Designing a minibinder against bacterial MsrA

The target is bacterial peptide methionine sulfoxide reductase MsrA: MNTCDIPGLGLRVSPDQVPNPLLDVPTADDRGEAVLAGGCFWCTEAVFRRLQGVTEVQPGYAGGAADAANYKAVCSGSTGHAEVIRILYDPAVISFGQLLKVFFAVAHNPTQKDRQGNDVGTQYRSAIFPLDDAQSAVAANYLRQLEAAQAFASPIVTTIEPLETFFVAESYHHNYAELNPGQGYIQFVSMPKVGKLESYFADKLKD

The starting binder has 66 residues: QIFFKTFKGYTVEEVIEIMVEAVEERIEEGILAVTFNLVDEEGRLYHIFAYVNEDGEIEVEINLLQ

A model of the two together, with the target as the first chain:
């Protein structure tokens, strides 16, 4: 039995088994934007804020209606919203495909339908919300690549969903892990994912 | 067993008991923690995290969000 199996820790696979994407978005613009759902946005925010080239990470909601884009409503699991992060990044430093590698390798477990660890509900689903056809093609190809490589012991359940609107989350959610390091959820659920990032992507971190 | 719901009429002690029972019901399945959100009678929003600590005891953490 593995020691310290804390629910919500994420992947059961070694990040070394997650390959580089074969198809990636060309660097055509000075600014990139990505919207990803990988469970509790406190956790995904904490991971992606650490990456060199990521200039901003915003927790939010996507997939549901505007009038349900608030934490209380989304917590019901019935709104269609996922908890997401919006990532603003410099594509000259880190690509969309490289963001997806981090997403699958360390940020969440993509084999859990409508949950992430002990966070149960459709709001915690694994999903990619492409901003354009190029991102959609890269995401679809990377999912096929990961399945063909058998990168995970169980089927990947990540959905590719149209992005209609990203709704920024309430201010008390922003930078939550950094502002609340003493909370048990942060220590036992969020920070182990940051620890995996630090172990396997040391060359990609901010100073 | 664990779901987001308003717990009107419950004391803090009753919420803690519910969360402890939720973890106890799931330990046999290898699940060592549960997460829950609660809105009290005054509309205050809490994040609740119950987990099996390193001593094998169940801890319940209740944090006010708003």
């Amino acid at each position: 039995m593995n020691t310290c199996d804390i629910p919500g820790l994420g992947l059961r696979v070694s990040p070394d088994q997650v390959p580089n994407p074969l198809l990636d978005v060309p660097t055509a613009d000075d600014r990139g934007e990505a919207v990803l759902a990988g469970g509790c946005f406190w956790c995904t925010e904490a991971v992606f804020r650490r990456l060199q080239g990521v200039t901003e990470v915003q927790p939010g909601y996507a997939g549901g209606a505007a009038d349900a884009a608030n934490y209380k409503a989304v917590c019901s699991g019935s709104t269609g919203h996922a908890e997401v992060i919006r990532i603003l990044y410099d594509p000259a430093v880190i690509s969309f495909g490289q963001l997806l590698k981090v997403f699958f390798a360390v940020a969440h477990n993509p084999t859990q339908k409508d949950r992430q660890g002990n966070d149960v509900g459709t709001q915690y689903r694994s999903a990619i919300f492409p901003l354009d056809d190029a991102q959609s093609a890269v995401a679809a190809n990377y999912l096929r690549q990961l399945e063909a490589a058998q990168a995970f012991a169980s089927p990947i359940v990540t959905t590719i969903e149209p992005l209609e609107t990203f709704f920024v989350a309430e201010s008390y959610h922003h930078n939550y892990a950094e502002l609340n390091p003493g909370q048990g959820y942060i220590q036992f659920v969020s920070m182990p994912k940051v620890g995996k990032l630090e172990s396997y992507f040391a060359d990609k971190l901010k100073d | 067993q664990i779901f987001f719901k308003t717990f009107k009429g419950y004391t803090v002690e009753e919420v803690i008991e519910i969360m402890v029972e939720a973890v106890e019901e799931r330990i046999e399945e290898g699940i060592l923690a549960v997460t829950f959100n609660l809105v009290d009678e005054e509309g205050r929003l809490y994040h609740i995290f119950a987990y099996v600590n390193e001593d094998g005891e169940i801890e319940v953490e209740i944090n006010l969000l708003q």

The site on the target is rich in aromatic side chains. Its helices present W42, Y71, Y172, Y176, Y185 and F188, along with K72, C75, G184 and V189, while its loops supply N118, D119, Y124 and Q183. The binder meets this surface mainly with three strands. The first carries T35, N37 and V39, the second G43, L45, H47, F49 and Y51, and the third E61 and N63, followed by L65 in a loop.

All structures here are generated by a model, and the effects on binding are computed from them, not measured. Each step makes replacements in the parent sequence, meaning the best design so far, and is compared with it. Replacements are always in the binder.

1. What happens when T35Y/F49S adds an aromatic ring to the first strand and takes one from the second? Result: The design ranks worse, and the parent sequence stays. Binder T35 hydrogen bonds to target D119, whereas Y35 lies against target N118, Y185 and V189. Binder F49 covers target G184, Y185 and V189, but the small S49 only grazes Y185. The new ring apparently cannot make up for what is lost, although either replacement could be responsible.

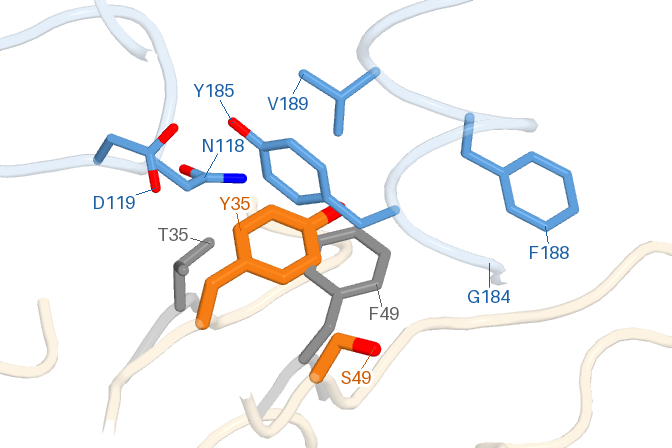
T35Y/F49S, with old side chains in gray, new ones in orange, and target residues including N118, D119, Y185 and V189 in blue. In every panel, a dashed line is a polar contact in that particular model; the discussion ignores those that don't recur across predictions.

2. How does N63Q/L65A fare near the binder's C terminus? Result: Predicted affinity decreases sharply, and neither replacement is kept. In the parent sequence, N63 rests on target Q183, and L65 nestles among target W42, Y71, Y172 and Y176. The variant cannot be placed reliably, so its contacts are unknown. Alanine is probably too short to fill that aromatic pocket, though the longer glutamine may also contribute.

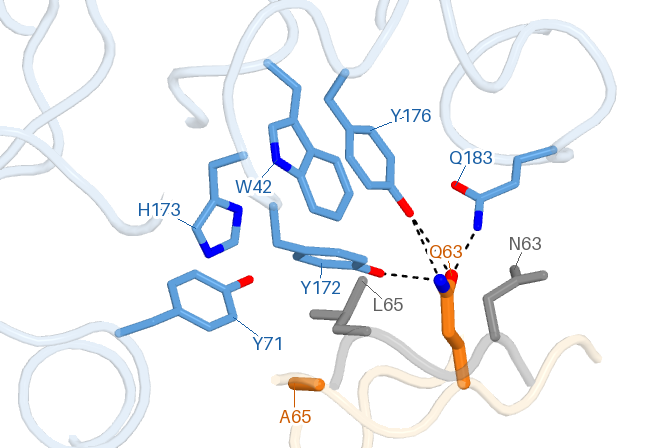
N63Q/L65A beside target W42, Y71, Y172, Y176 and Q183.

3. What does A33H/T35P do on the first strand? Result: The modelled interaction gets stronger, and this becomes the parent sequence. Binder A33 hardly reaches target N118, while H33 hydrogen bonds to it, both through backbone and through side chain. Binder P35 gives up threonine's hydrogen bond to target D119 and instead fits against N118, D119 and Y185. A polar attachment next to a compact, rigid ring seems to suit this target loop, but the step does not separate their contributions.

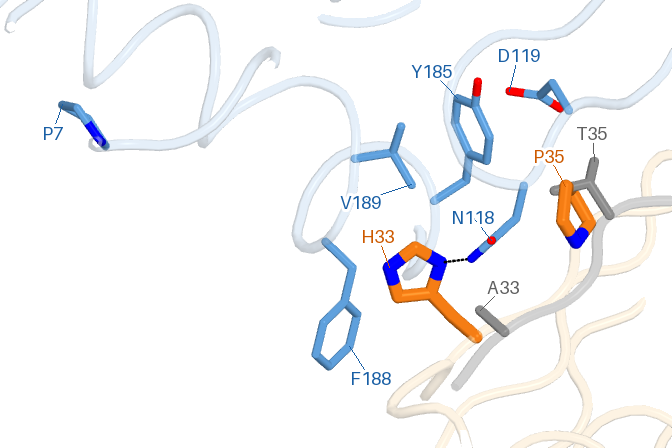
A33H/T35P with target N118, D119, Y185 and F188.

4. Where does H33T/N37Y/G43E/N63K, spread over all three strands, leave the design? Result: It is far less likely to bind, by the model, and is set aside. No dependable bound structure emerges. The replacements put at risk the hydrogen bonds from binder H33 to target N118, binder N37 to target Y71 and the binder's G43 backbone to target K72, as well as the contact of binder N63 with target Q183. The loss cannot be assigned to any one of them.

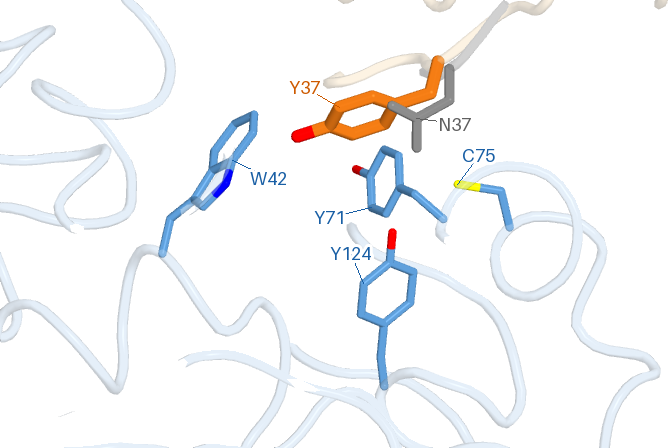
N37Y, laid onto the parent sequence's pose, with target W42, Y71, C75 and Y124.

5. What follows from V39I/L45P, on the first and second strands? Result: Predicted affinity increases, and both replacements are carried forward. Binder I39 keeps valine's contact with target K72 and offers an extra carbon to it. Binder L45 touches target Y71 and K72, while P45 keeps only Y71. Elsewhere, binder N37 gains a hydrogen bond to target Y124 and stops packing against Y71, and binder Q66 eases away from target Y172. The benefit may come from a small resettling of the sheet on the target.

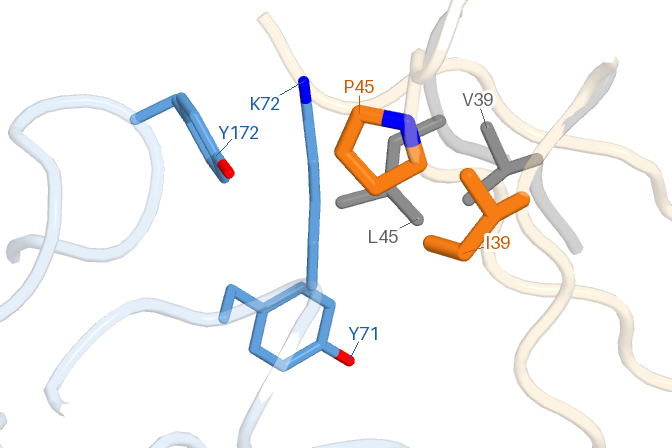
V39I/L45P next to target Y71, K72 and Y172.

6. How does the binder respond when E29A/E61K removes one negative charge and reverses another? Result: The pair is predicted to be severely damaging and is dropped. Binder E29, in the helix, has no lasting contact with the target, but E61 hydrogen bonds to the backbone of target G184. A carboxylate can accept a bond from a backbone amide and lysine cannot, making E61K the likelier cause. That remains an inference, since the variant's placement is uncertain.

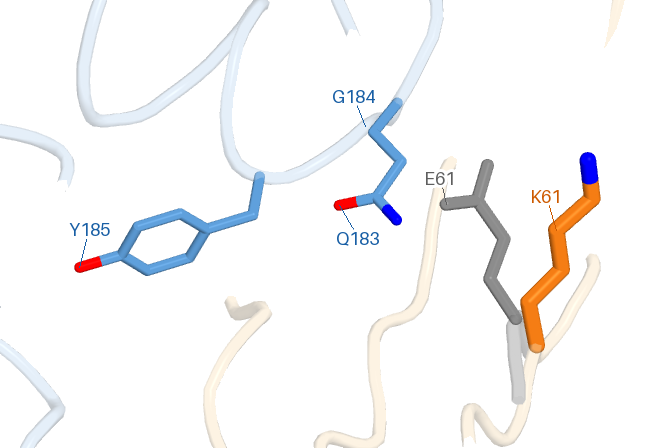
E61K near target Q183, G184 and Y185.

7. What is the effect of G30L/N63T, in a loop and the third strand? Result: The design ranks far worse, so the parent sequence stands. Binder G30 brushes target P7, and L30 finds no steady partner. Binder N63 now only skims target Q183, and T63 skims Q183 and Y176. These faint contacts do not explain so large a loss. One possibility is that the binder's loop needs a backbone shape that glycine adopts more easily than leucine.

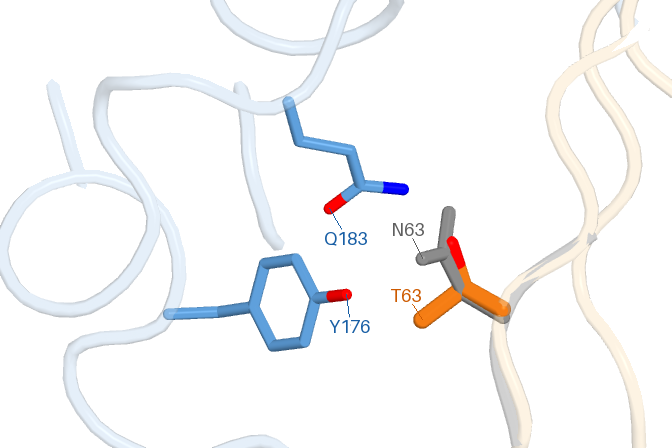
N63T with target Y176 and Q183.

8. Suppose I39D/E61M puts a charge on the first strand and removes one from the third: what then? Result: The modelled interaction gets much weaker, and the variant is discarded. It has no trustworthy bound arrangement. Aspartate might seem a natural partner for target K72, but it lacks the hydrocarbon surface that binder I39 lays against that residue. Methionine, meanwhile, is a poor substitute for binder E61 in hydrogen bonding to the target's G184 backbone. Either loss could matter.

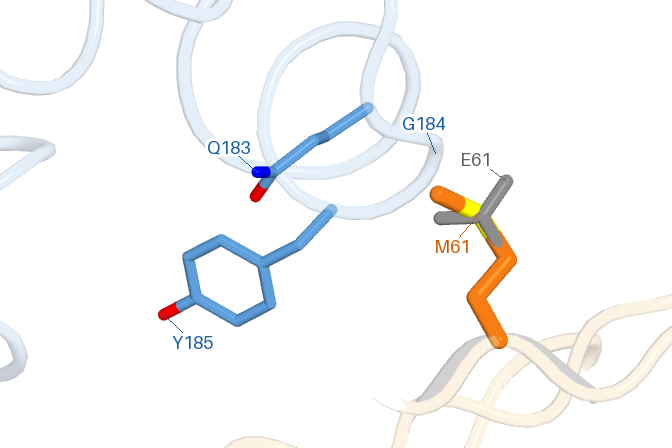
E61M, superimposed on the parent sequence's pose, beside target Q183, G184 and Y185.

9. What comes of H33Q/N37D/H47S/Y51F across the first two strands? Result: Predicted affinity falls steeply, and nothing is carried forward. Much of the interface survives: binder Q33 keeps the backbone hydrogen bond to target N118, D37 still bonds to target Y71 and Y124, and F51 still meets target F188. However, Q33 lacks histidine's additional bond to N118, and binder S47 touches target W42 without reaching Y185 as H47 does. Those losses, or the cost of burying a charge at position 37, may account for the drop.

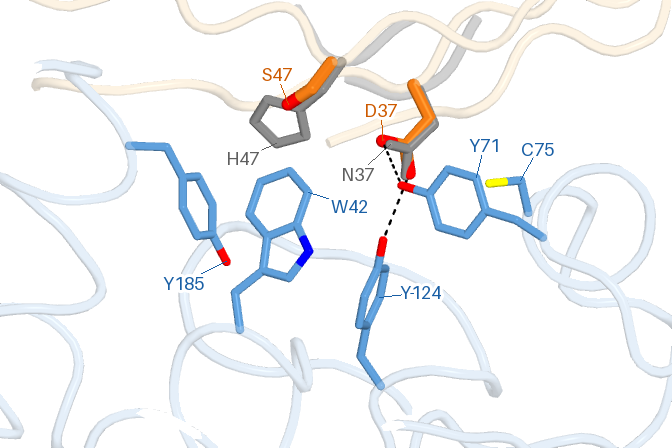
N37D/H47S among target W42, Y71, C75, Y124 and Y185.

10. How does N37D/R44K/F49I/E61L compare with the parent sequence? Result: It ranks far worse and is not adopted. The model finds no convincing way to seat it. Binder R44 has no regular target contact, but F49 spreads across target G184, Y185, F188 and V189, a patch that isoleucine may cover poorly. Leucine cannot reproduce the side-chain hydrogen bond of binder E61, and D37 would bring a charge beside target Y71, so there are several plausible causes.

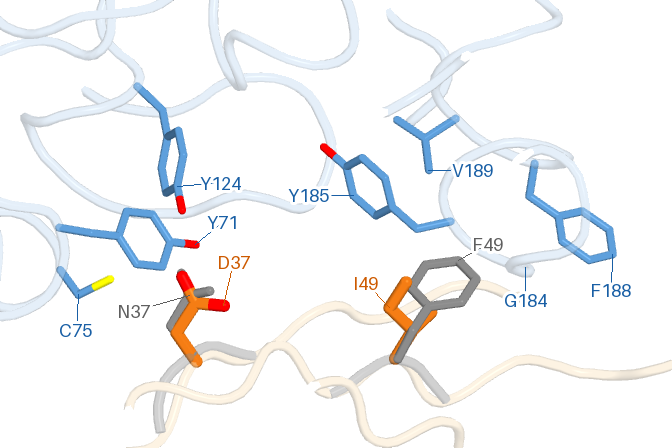
N37D/F49I, laid onto the parent sequence's pose, with target Y71, Y124, Y185, F188 and V189.

11. What does the model make of H33T/P35R/Y51W/Q66W? Result: The variant is predicted to be less likely to bind, and the parent sequence is retained. Binder R35 forms a salt bridge with target D119 and a hydrogen bond to Y124. Binder W51 reaches target G184 as well as F188, and E61 adds contacts with target Q183 and the Y185 backbone. Against this, binder T33 leans on target F188 with no hydrogen bonding to N118, and W66 holds no steady contact. The added interactions apparently do not repay what is given up, perhaps including proline's rigidity.

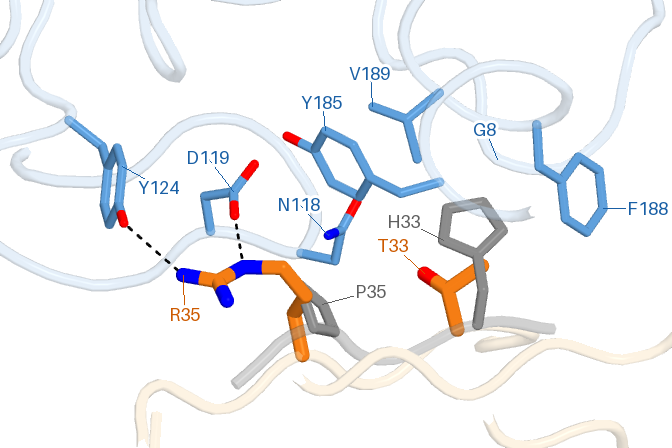
H33T/P35R with target N118, D119, Y124, Y185 and F188.

12. What about E21K/P35S, in the helix and the first strand? Result: Predicted affinity decreases, so both are left behind. Binder position 21 makes no sustained target contact with either side chain. Binder S35 hydrogen bonds to target D119 and still touches Y185, but loses proline's packing against N118 and D119. This suggests that a snug shape is worth more at position 35 than a hydrogen bond to D119.

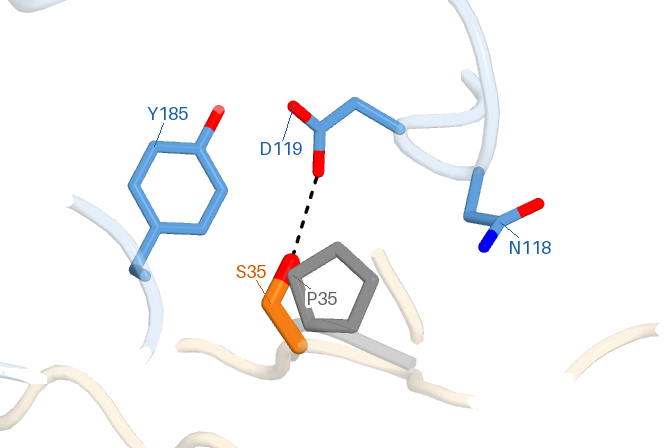
P35S beside target N118, D119 and Y185.

13. Which way does V20T/V34L/N37P/E41D move the design? Result: The set is predicted to be advantageous and gives the new parent sequence. Binder L34 reaches target N118, which the shorter V34 does not. Binder P37 surrenders asparagine's hydrogen bonds to target Y71 and Y124, but keeps the contact with C75 and packs against Y71. Binder positions 20 and 41 stay out of steady contact. Closer packing along the first strand is the likely explanation, though no replacement is tested alone.

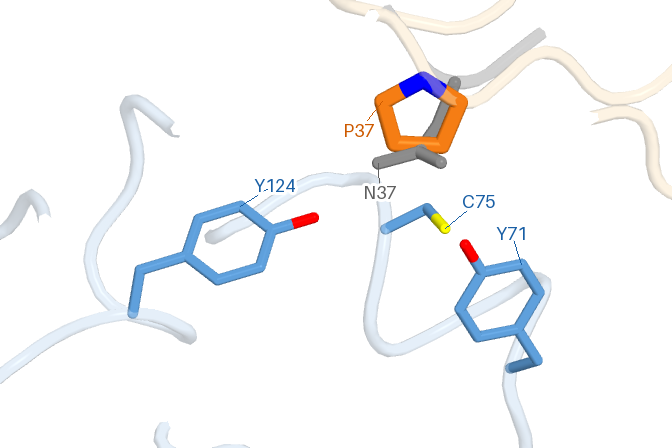
N37P with target Y71, C75 and Y124.

14. What happens with P37D/I39V, both on the first strand? Result: The modelled interaction gets weaker, and P37 and I39 remain. Binder D37 hydrogen bonds to target Y71 and Y124 while touching Y71 and C75, and binder V39 still meets target K72. The contacts alone do not explain the decline. Stripping water from a carboxylate may cost more than those bonds return, and valine offers less nonpolar surface than isoleucine.

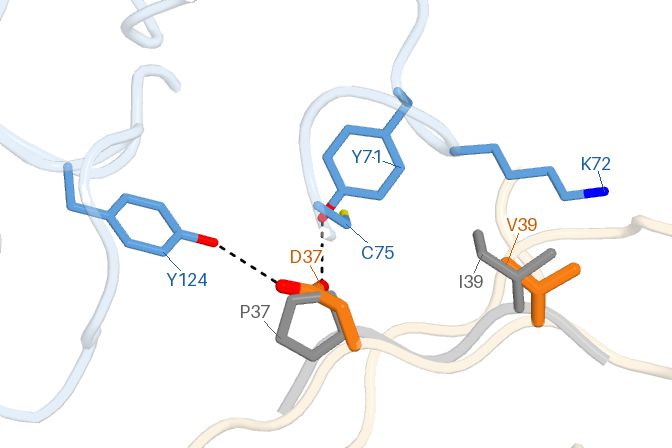
P37D/I39V near target Y71, K72, C75 and Y124.

15. How does F4Q/E21K, in an N-terminal loop and the helix, affect the ranking? Result: The pair is predicted to be tolerated, ranking about the same, and the parent sequence is unchanged. Neither position has a steady target contact before or after. Binder F4 touches target C75 in the starting design but no longer does by this stage, which may be why its ring is dispensable.

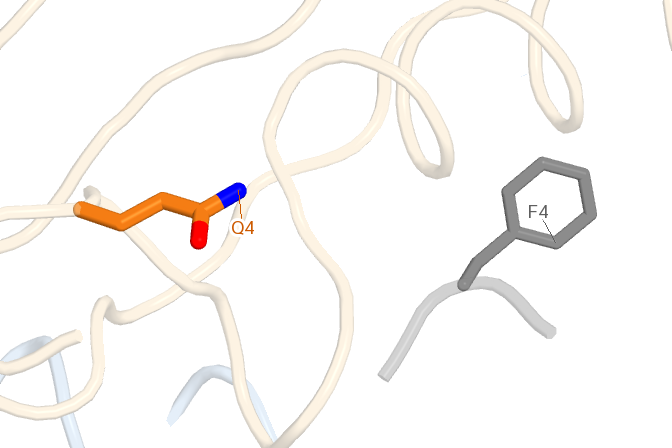
F4Q, with the old binder laid onto the new pose and no target residue close enough to draw.

16. What does H33M/L34Q do opposite the target's N118 loop? Result: Predicted affinity decreases greatly, and the pair is rejected. Binder H33 has a backbone hydrogen bond to target N118 and now also rests on F188, whereas M33 makes only glancing contact with N118. Binder Q34 keeps the contact with target N118 and adds packing and a hydrogen bond at V120. Since the visible losses are at position 33, removing histidine is the more probable cause.

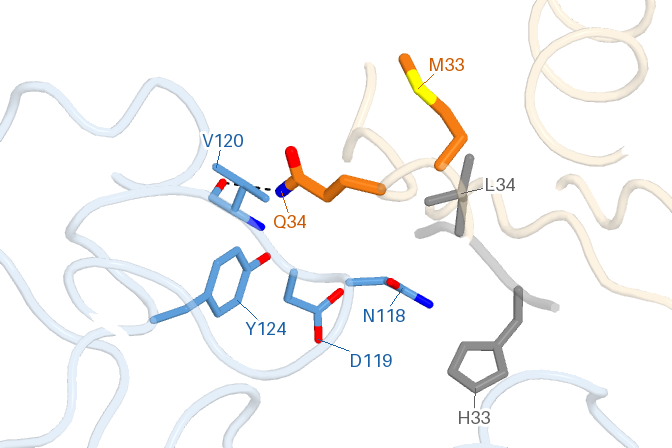
H33M/L34Q, with the old binder laid onto the new pose, beside target N118, D119, V120 and Y124.

17. How does the design fare with I31V/L34K/H47F/N63L? Result: By the model it is much less likely to bind, and the parent sequence holds. Its position on the target is too uncertain to describe. In the parent sequence, I31 and L34 border target N118, H47 contacts target W42 and Y185, and N63 meets target Q183. Phenylalanine keeps a ring at 47 but loses histidine's polar nitrogens, leucine removes the amide at 63, and lysine adds a charge at 34. Any of these might spoil the fit.

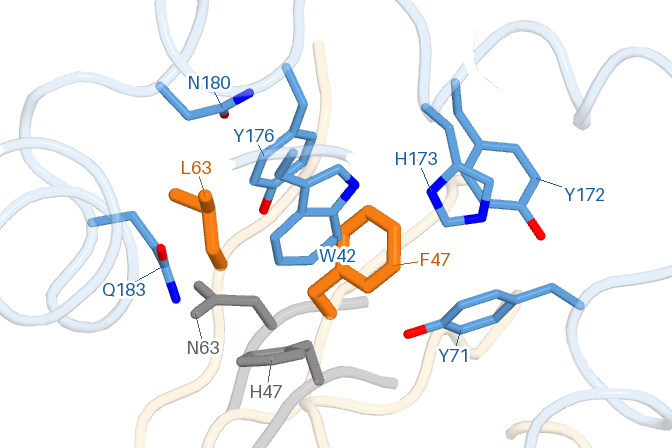
H47F/N63L among target W42, Y71, Y176 and Q183.

18. What follows when Y51I/N63T/L65W/Q66F removes a ring from the second strand and adds rings at the C terminus? Result: The combination is predicted to be highly damaging and is not kept. No reliable complex is obtained. Tryptophan may be too large for the pocket that binder L65 occupies among target W42, Y71, Y172 and Y176, and isoleucine removes the ring that binder Y51 sets against target F188. The individual effects are unresolved.

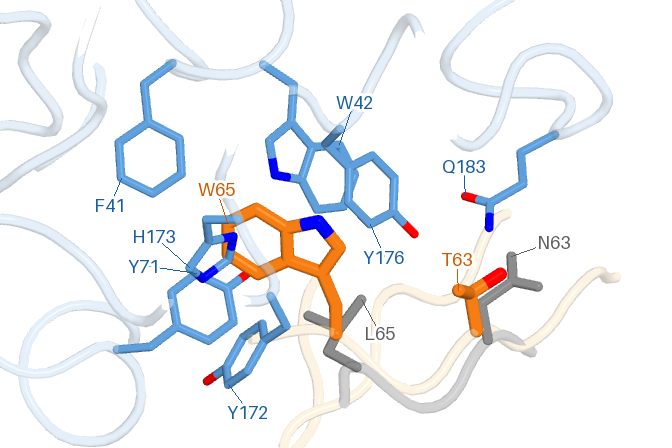
N63T/L65W, laid onto the parent sequence's pose, with target W42, Y71, Y172, Y176 and Q183.

The best design comes from step 13, carries V20T/A33H/V34L/T35P/N37P/V39I/E41D/L45P, and ranks far better than the start, with a confidently predicted interface. Its sequence is: QIFFKTFKGYTVEEVIEIMTEAVEERIEEGILHLPFPLIDDEGRPYHIFAYVNEDGEIEVEINLLQ

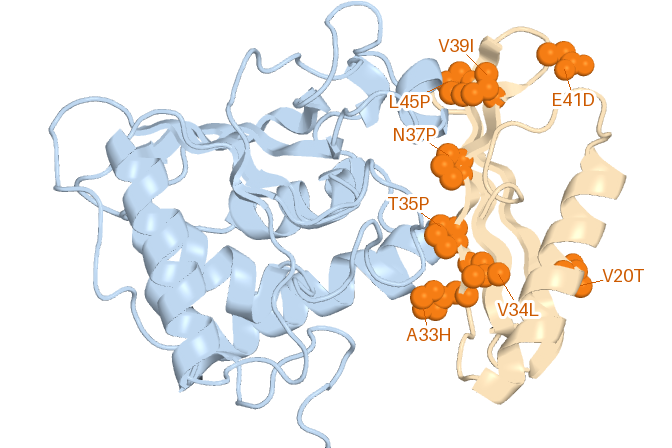
The whole final complex, with the target in pale blue, the binder in pale orange, and side chains that differ from the start as orange spheres.

What, then, does this target want from a binder? On the first strand, the predictions favor histidine at 33, with its backbone hydrogen bond to target N118 and its contact with F188, followed by closely fitting nonpolar side chains. Binder L34 meets target N118, P35 meets target N118, D119 and Y185, P37 meets target Y71 and C75, and I39 meets target K72. On the second strand, binder P45 lies against target Y71 and Y172. These residues arrive in groups, so the evidence supports the combinations more firmly than any single member.

The predictions also favor keeping rings against the target's aromatic surface: binder H47 on target W42 and Y185, F49 across the target patch of G184, Y185, F188 and V189, and Y51 on target F188. Binder E61 supplies a hydrogen bond to the target's G184 backbone, N63 sets a small amide beside target Q183, and L65 puts a medium-sized hydrophobic side chain in the target's aromatic pocket. Every variant that alters one of these ranks lower, although always with other replacements present.

The predictions argue against shrinking or enlarging L65, removing the carboxylate at 61, replacing either interface histidine, or trading the prolines at 35 and 37 for polar or charged residues just to gain a hydrogen bond or salt bridge. Binder positions 4 and 21 appear to leave room for variation. At the interface, the modelled preference is for close packing supported by well-placed hydrogen bonds.